# Mutating a nanobody against a DUF1428 protein

The target was a DUF1428 domain-containing protein.

Target sequence: MAAYIDGFVIAVPKKNVETYRKIAKVASKVWMDAGALQYIEAVGDDLATNHGTPFTKLARTKPTETVVFSYVVYKSRAHRDRVNAKVMKDKRMLKLMEAPMPFDGKRMSMGGFKIIVKA

Starting nanobody, numbered sequentially along the chain: QVQLVESGGGMVQPGGSLRLSCAASGFTSDDDYLSWVRRAPGKGPEWVSTIYGRKGDTSYADSVKGRFTISRDNAKNTLYLQMNSLKPEDTALYYCARFPPYFPMGGGAHWGQGTQVTVSS

No experiment stands behind the structures or binding outcomes below; all are computed predictions.

## 1. T50W/F103I

In the T50W/F103I candidate, the predicted interaction with the target was roughly preserved. In CDR2, T50 had only grazed target M88, whereas the larger tryptophan rested against target K89. In CDR3, F103 had nestled against target V87, M88 and M97, while isoleucine merely brushed target W31, M88 and M110. Binder V37 also lost target L94, and binder P104 lost target M108.

A gain at one site may have offset a loss at the other, but neither mutation was tried alone. The starting nanobody remained the working design.

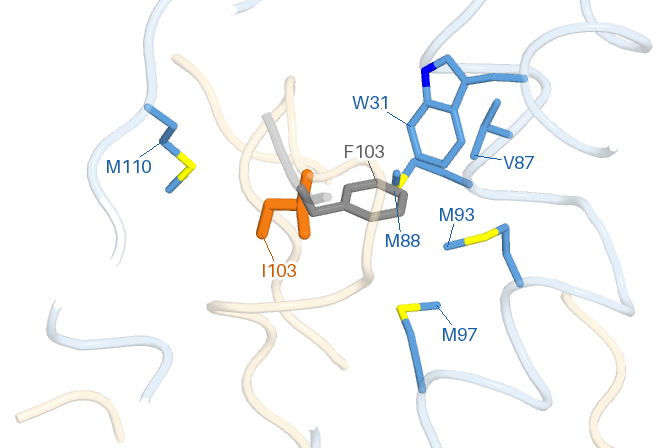
F103I beside target V87, M88 and M97, with the old side chain gray, the new one orange and target residues blue. These views use one predicted model apiece and draw its polar contacts as dashes; the description keeps to bonds found in a majority of the models.

## 2. P104Y/M105L

The P104Y/M105L candidate was predicted to bind more tightly than the working design. In CDR3, P104 had touched target F8 and M108. Tyrosine kept both and reached target I10, W31, Y39, E41 and S70, mostly strand residues, hydrogen bonding to Y39 and E41. Its ring suited the greasy and aromatic side chains there, and its hydroxyl found polar partners.

Next door, L105 kept methionine's contact with target Y20 but traded target I23, A24 and A27 for the target's own F103. The tyrosine's wider reach looked the likelier source of the gain, though the mutations came together. Both entered the working design.

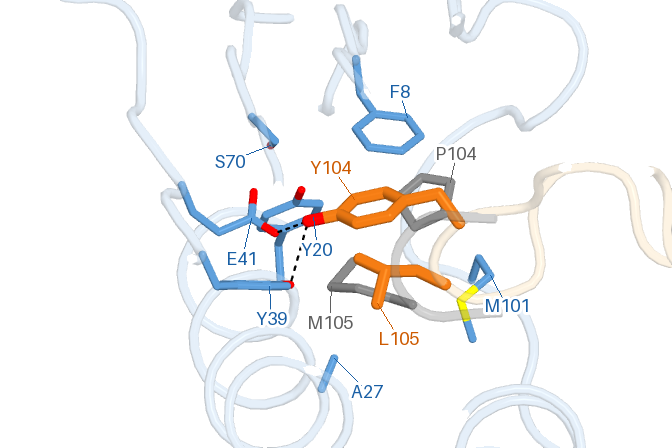
P104Y and M105L among target F8, Y20, Y39, E41 and S70.

## 3. Y33T/S59K

With Y33T/S59K in place, predicted binding fell. Y33 in CDR1 had lain against target A85 and M88, and the shorter threonine reached only M88. S59 in CDR2 had hydrogen bonded to target K89, but lysine found no lasting partner, perhaps because the positive charges repelled each other. Farther away, binder Y104 lost its packing against target E41 and S70, and binder W111 lost target L94. Neither mutation was kept.

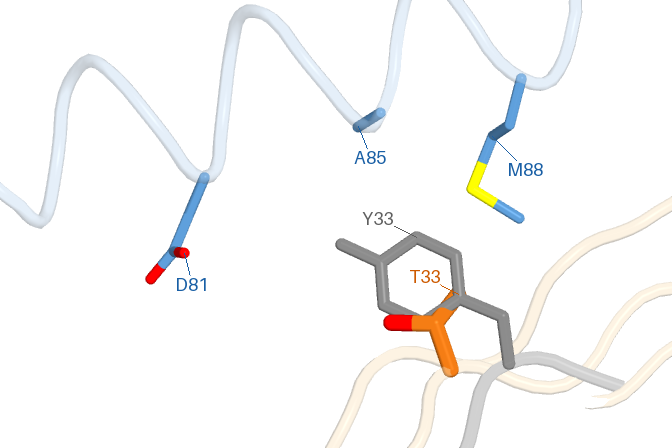
Y33T near target D81, A85 and M88.

## 4. F99L/Y102W

The F99L/Y102W change seemed to hurt modelled binding. Both positions lay in CDR3. The F99 ring had leaned on target M88 and M97, a common pairing of aromatic and sulfur-bearing side chains, whereas leucine only skimmed M97. At binder position 102, tryptophan held on to target M110 and exchanged G111 for R80.

Binder Y104 gained a hydrogen bond to target Y20 but no longer sat snugly against E41 and S70. Poorer coverage of the methionines was one plausible cause of the decline. The working design stayed as it was.

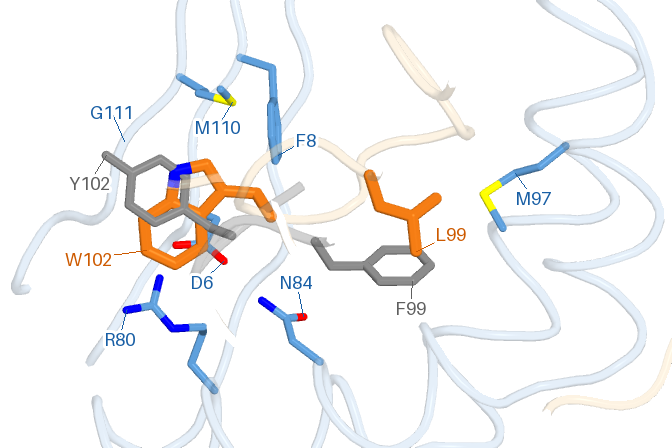
F99L and Y102W with target R80, M97, M110 and G111.

## 5. S59W/Y104V

For S59W/Y104V, the computed interface was worse. Tryptophan gave up the serine's hydrogen bond to target K89 for a glancing touch. Valine at binder position 104 reached only target F8 and Y39, and its short side chain could not hydrogen bond.

New contacts appeared elsewhere: binder D31 formed a salt bridge with target R77, binder Y33 bonded to the backbone of target D81, and binder F103 met target W31. These apparently did not make up for the losses, and the candidate was dropped.

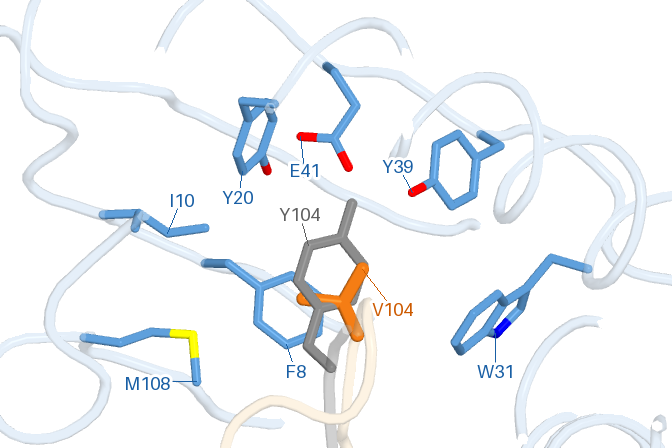
Y104V amid target F8, I10, W31, Y39 and E41.

## 6. Y104F/L105I

In the Y104F/L105I candidate, the modelled interaction was about as strong as before. Phenylalanine lacked the hydroxyl that had bonded to target Y39 and E41, and it lost target M108, but its ring kept tyrosine's other neighbors. I105 stayed on target Y20 and swapped target F103 for I23, A24 and A27.

This suggested that the ring at 104 mattered more than its hydrogen bonds, although isoleucine could have masked a cost. The working design retained Y104 and L105.

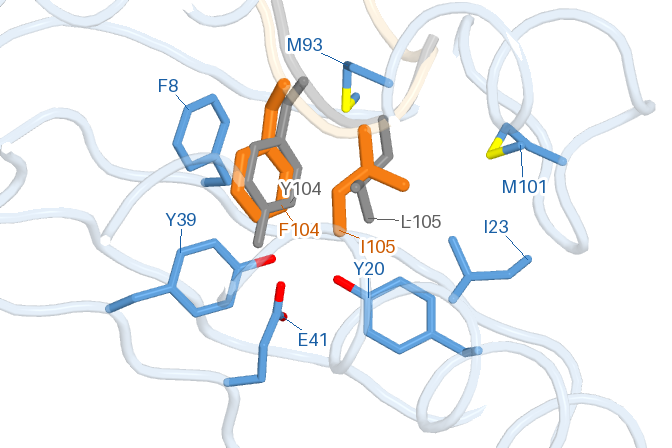
Y104F and L105I alongside target F8, Y20, I23, Y39 and E41.

## 7. Y104L/G106V

The Y104L/G106V candidate was expected to bind far less tightly than the working design. Of the tyrosine's target partners, leucine kept only F8, hinting that a greasy side chain alone could not replace the ring. Farther along CDR3, G106 had faintly touched target M97 and M101, and valine made similarly faint contact with M93 and M97. Replacing glycine may also have restricted the loop's backbone. Both mutations were discarded.

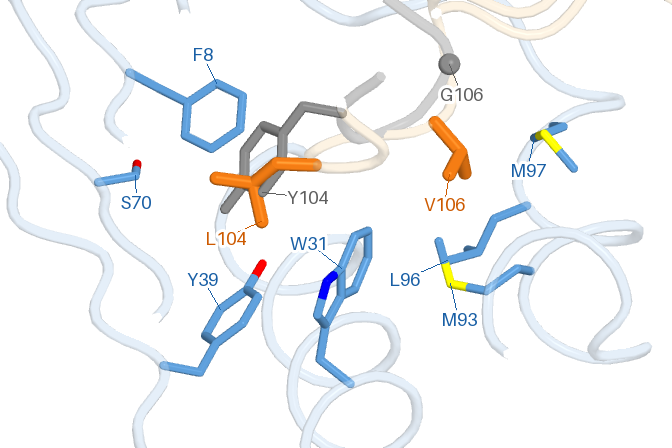
Y104L and G106V near target F8, W31, Y39, M93 and M97.

## 8. F103Y/L105H

With F103Y/L105H in place, computed binding dropped. Binder Y103 left the hydrophobic patch of target V87, M88 and M97 and only grazed target F8, possibly because a hydroxyl was costly to bury in that patch. H105 replaced leucine's nonpolar contacts with hydrogen bonds to target Y20 and E41. Binder A109 picked up target M97, while binder W111 lost target L94.

Polar groups must shed water to bond across an interface, so the new bonds may have repaid little of the lost packing. The working design was unchanged.

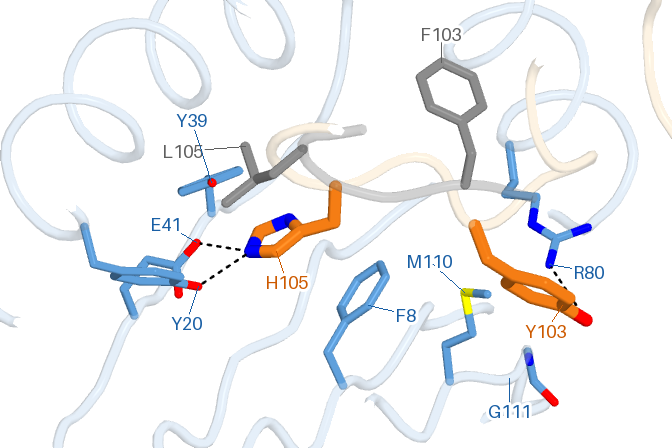
F103Y and L105H with target F8, Y20, Y39 and E41.

## 9. F103W/G107A

The F103W/G107A change appeared to help predicted binding. Tryptophan kept target V87, M88 and M97, and its broader ring extended to M93 on the same hydrophobic surface. In CDR3, G107 had scarcely reached target M108 and M110, whereas alanine's methyl group settled against target F103 and M108.

Nearby loop residues gained too. The backbone of binder P101 hydrogen bonded to target R80, and binder Y102 bonded to target Y4 and met D6. The loop may have seated better as a whole, with neither mutation separately creditable. Both joined the working design.

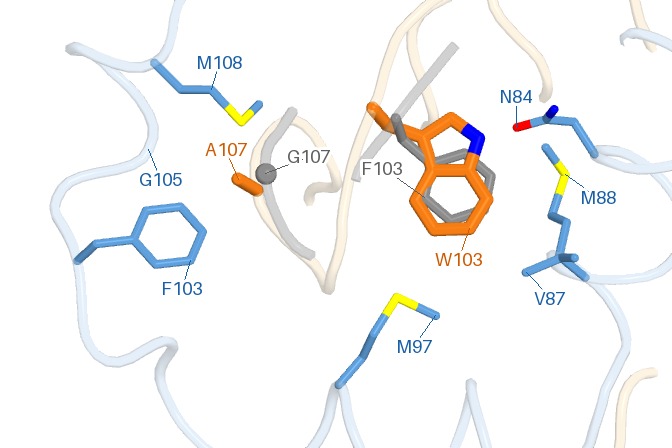
F103W and G107A against target V87, M88, M97, F103 and M108.

## 10. Y33R/F99E

For Y33R/F99E, predicted binding was far worse. The candidate could not be placed reliably on the target, so its contacts were unknown. In the working design, binder Y33 and F99 had both covered target M88, with F99 also on M97. Charged side chains were probably a poor match for those nonpolar methionines. Neither mutation was carried forward.

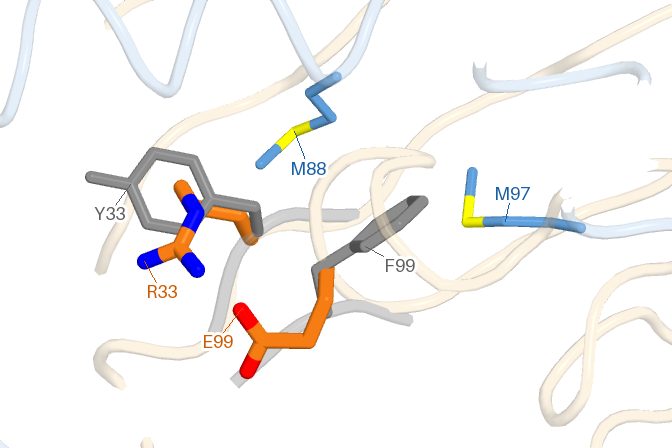
Y33R and F99E, laid onto the working design's pose, beside target M88 and M97.

## 11. W103M/Y104M

In the W103M/Y104M candidate, the computed interaction was greatly weakened. Binder M103 retained only target M88, and binder M104 kept target F8, Y39 and M108 without the tyrosine's hydrogen bonds. Binder P101 lost its bond to target R80, while binder Y102 lost its bond to target Y4 and its packing against G112. Slim, flexible methionines apparently could not fill the space as the flat rings had. The working design kept its aromatics.

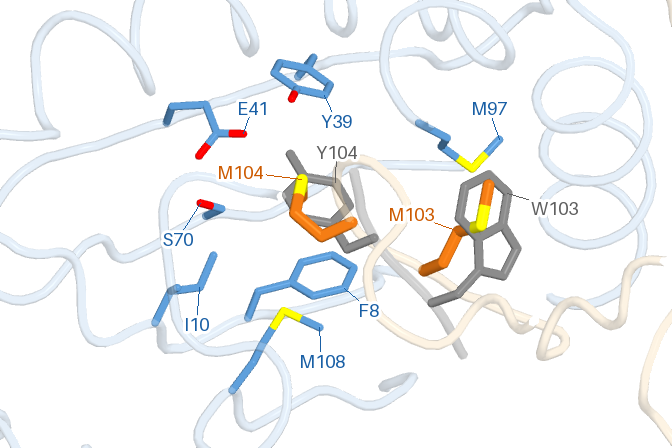
W103M and Y104M among target F8, Y39, E41, M97 and M108.

## 12. Y102K/A107E

The Y102K/A107E candidate was predicted to bind much less tightly than the working design, and no trustworthy pose emerged. Binder Y102 had lain across target D6, R80, M110, G111 and G112, hydrogen bonding to Y4 and the G112 backbone. Lysine removed that ring and would have put a positive charge near target R80. Glutamate would have brought a charge to target F103 and M108, alanine's nonpolar neighbors. Either could have been responsible, and both were set aside.

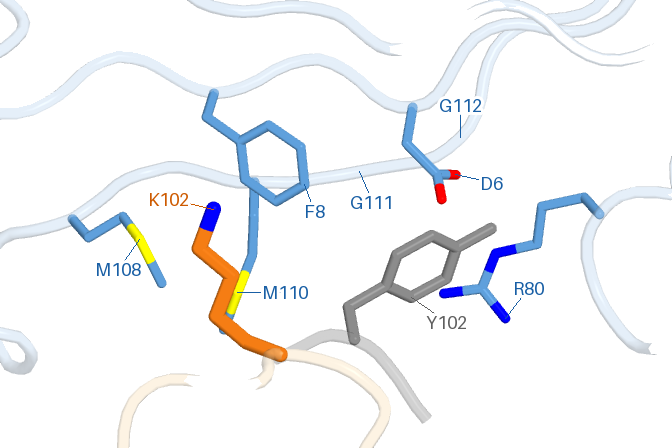
Y102K, superimposed on the working design's pose, near target D6, R80, M110 and G112.

## 13. Y104L/L105M

With Y104L/L105M in place, modelled binding declined. L104 touched only target F8 and Y39, while M105 kept target Y20 and exchanged target F103 for I23 and A24. Binder P101 moved its backbone bond from target R80 to N84, binder W103 gained target W31, and binder Y102 lost target Y4 and R80. The result again fitted a preference for a ring at 104, and the working design stood.

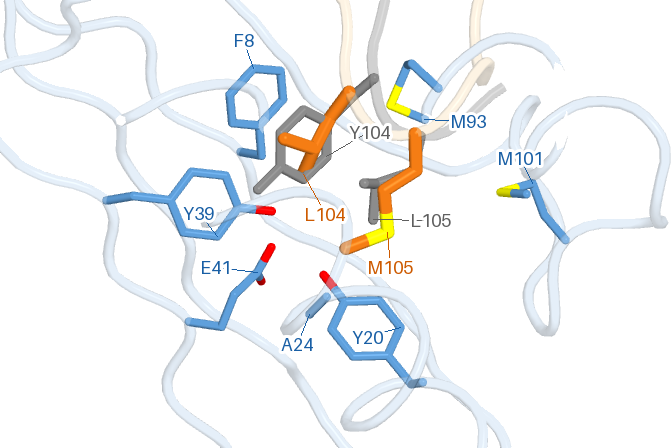
Y104L and L105M beside target F8, Y20, A24, Y39 and E41.

## 14. Y104I/L105F

The Y104I/L105F change seemed to harm predicted affinity. I104 reached just target F8 and M108. F105 kept target Y20 and F103 and added I23, A24 and A27, yet a ring here did not appear to compensate for the one lost next door.

Binder P101 gained a backbone bond to target N84 and binder W103 met target W31, but binder Y102 lost its bond to target Y4 and its packing against R80 and G112. The mutations were not adopted.

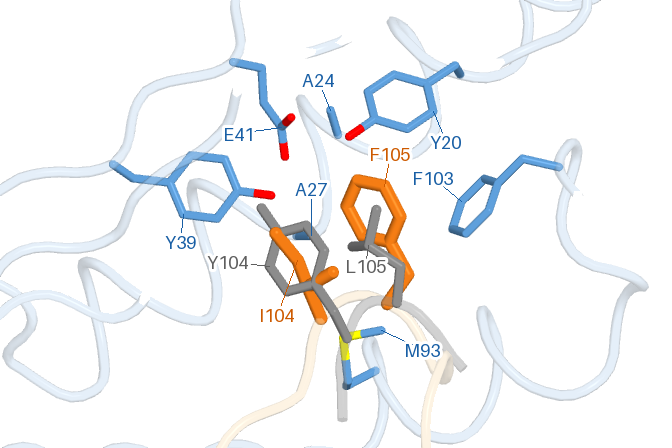
Y104I and L105F with target Y20, A24, A27, Y39 and F103.

## 15. W103F/L105A

For W103F/L105A, the modelled interface was much worse. Binder F103 held target V87 and M88 but not M93 or M97. Alanine gave up leucine's hold on target Y20 and F103, leaving light touches on I23, W31, M93, M97 and M101.

Binder Y104 picked up a hydrogen bond to target Y20 and contact with target F103, while binder Y102 lost its bond to target Y4 and its packing against D6 and G112. Shrinking both side chains probably left the interface underfilled. Neither change was kept.

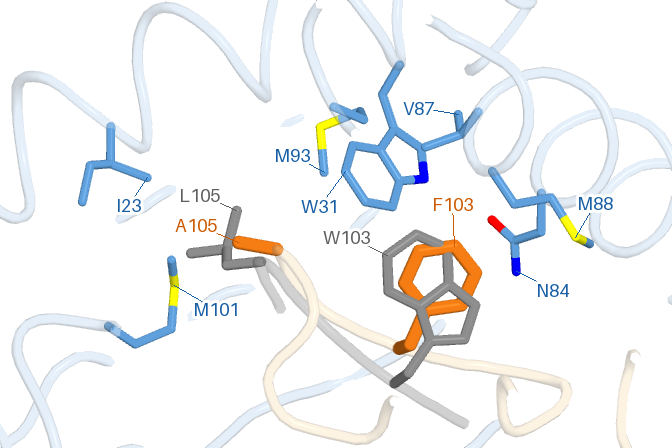
W103F and L105A amid target I23, W31, V87, M88 and M93.

## 16. Y102F/A107R

In the Y102F/A107R candidate, the predicted interaction was sharply weakened. Binder F102 lacked tyrosine's hydrogen bonds to target Y4 and G112, resting only on R80 and M110. R107 bonded to the backbone of target G105 and lay along G105, M108 and M110, but left target F103. Binder P101 lost its bond to target R80, and binder Y104 gained one to target Y20 while losing its packing against E41.

The missing hydroxyl, the bulky charged arginine or both may have unseated the loop. The working design was retained.

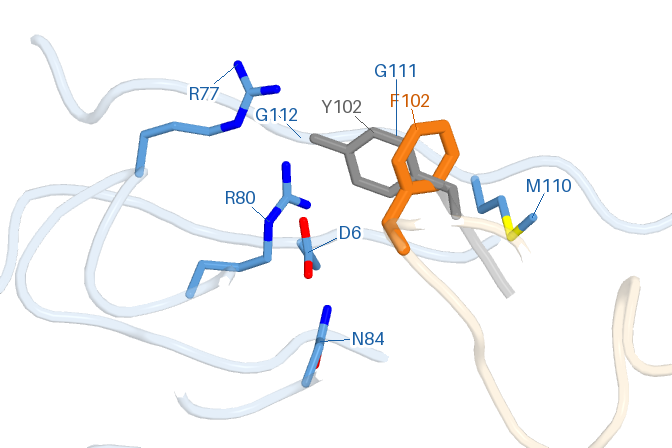
Y102F near target D6, R80, M110, G111 and G112.

## What this target wants from a binder

The best design was candidate 9, carrying F103W/P104Y/M105L/G107A. Its predicted binding was far better than the starting nanobody's, with moderate confidence in the modelled interface.

Final sequence: QVQLVESGGGMVQPGGSLRLSCAASGFTSDDDYLSWVRRAPGKGPEWVSTIYGRKGDTSYADSVKGRFTISRDNAKNTLYLQMNSLKPEDTALYYCARFPPYWYLGAGAHWGQGTQVTVSS

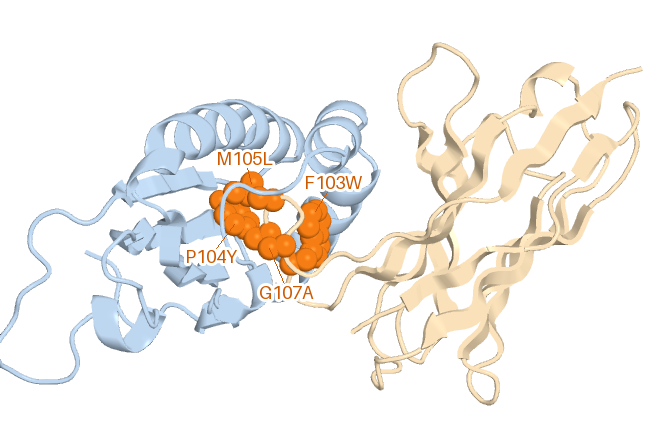
The final complex, with the target pale blue, the binder pale orange and the side chains of F103W/P104Y/M105L/G107A as orange spheres.

Because the mutations came in pairs, preferences at single positions remain inferences. The predictions favored an aromatic-rich CDR3 as the core of the interface. Binder position 104 did best with a ring against target F8, I10, W31 and Y39: tyrosine and phenylalanine both served, while every candidate that replaced the ring with valine, leucine, isoleucine or methionine fell back. Tryptophan was favored at 103, against target V87, M88, M93 and M97, and tyrosine at 102, where it could both pack and hydrogen bond.

Around that core, the predictions favored a medium hydrophobic residue such as leucine or isoleucine at binder position 105, a small alanine at 107, and the rings of Y33 and F99 over target M88. Binder framework residues V37, P45, W47 and W111 added contacts, as did the salt bridge from binder R39 to target E98, though none was varied. The changes to avoid, by these predictions, were shrinking the aromatic core and putting charges at binder positions 33, 99, 102 or 107.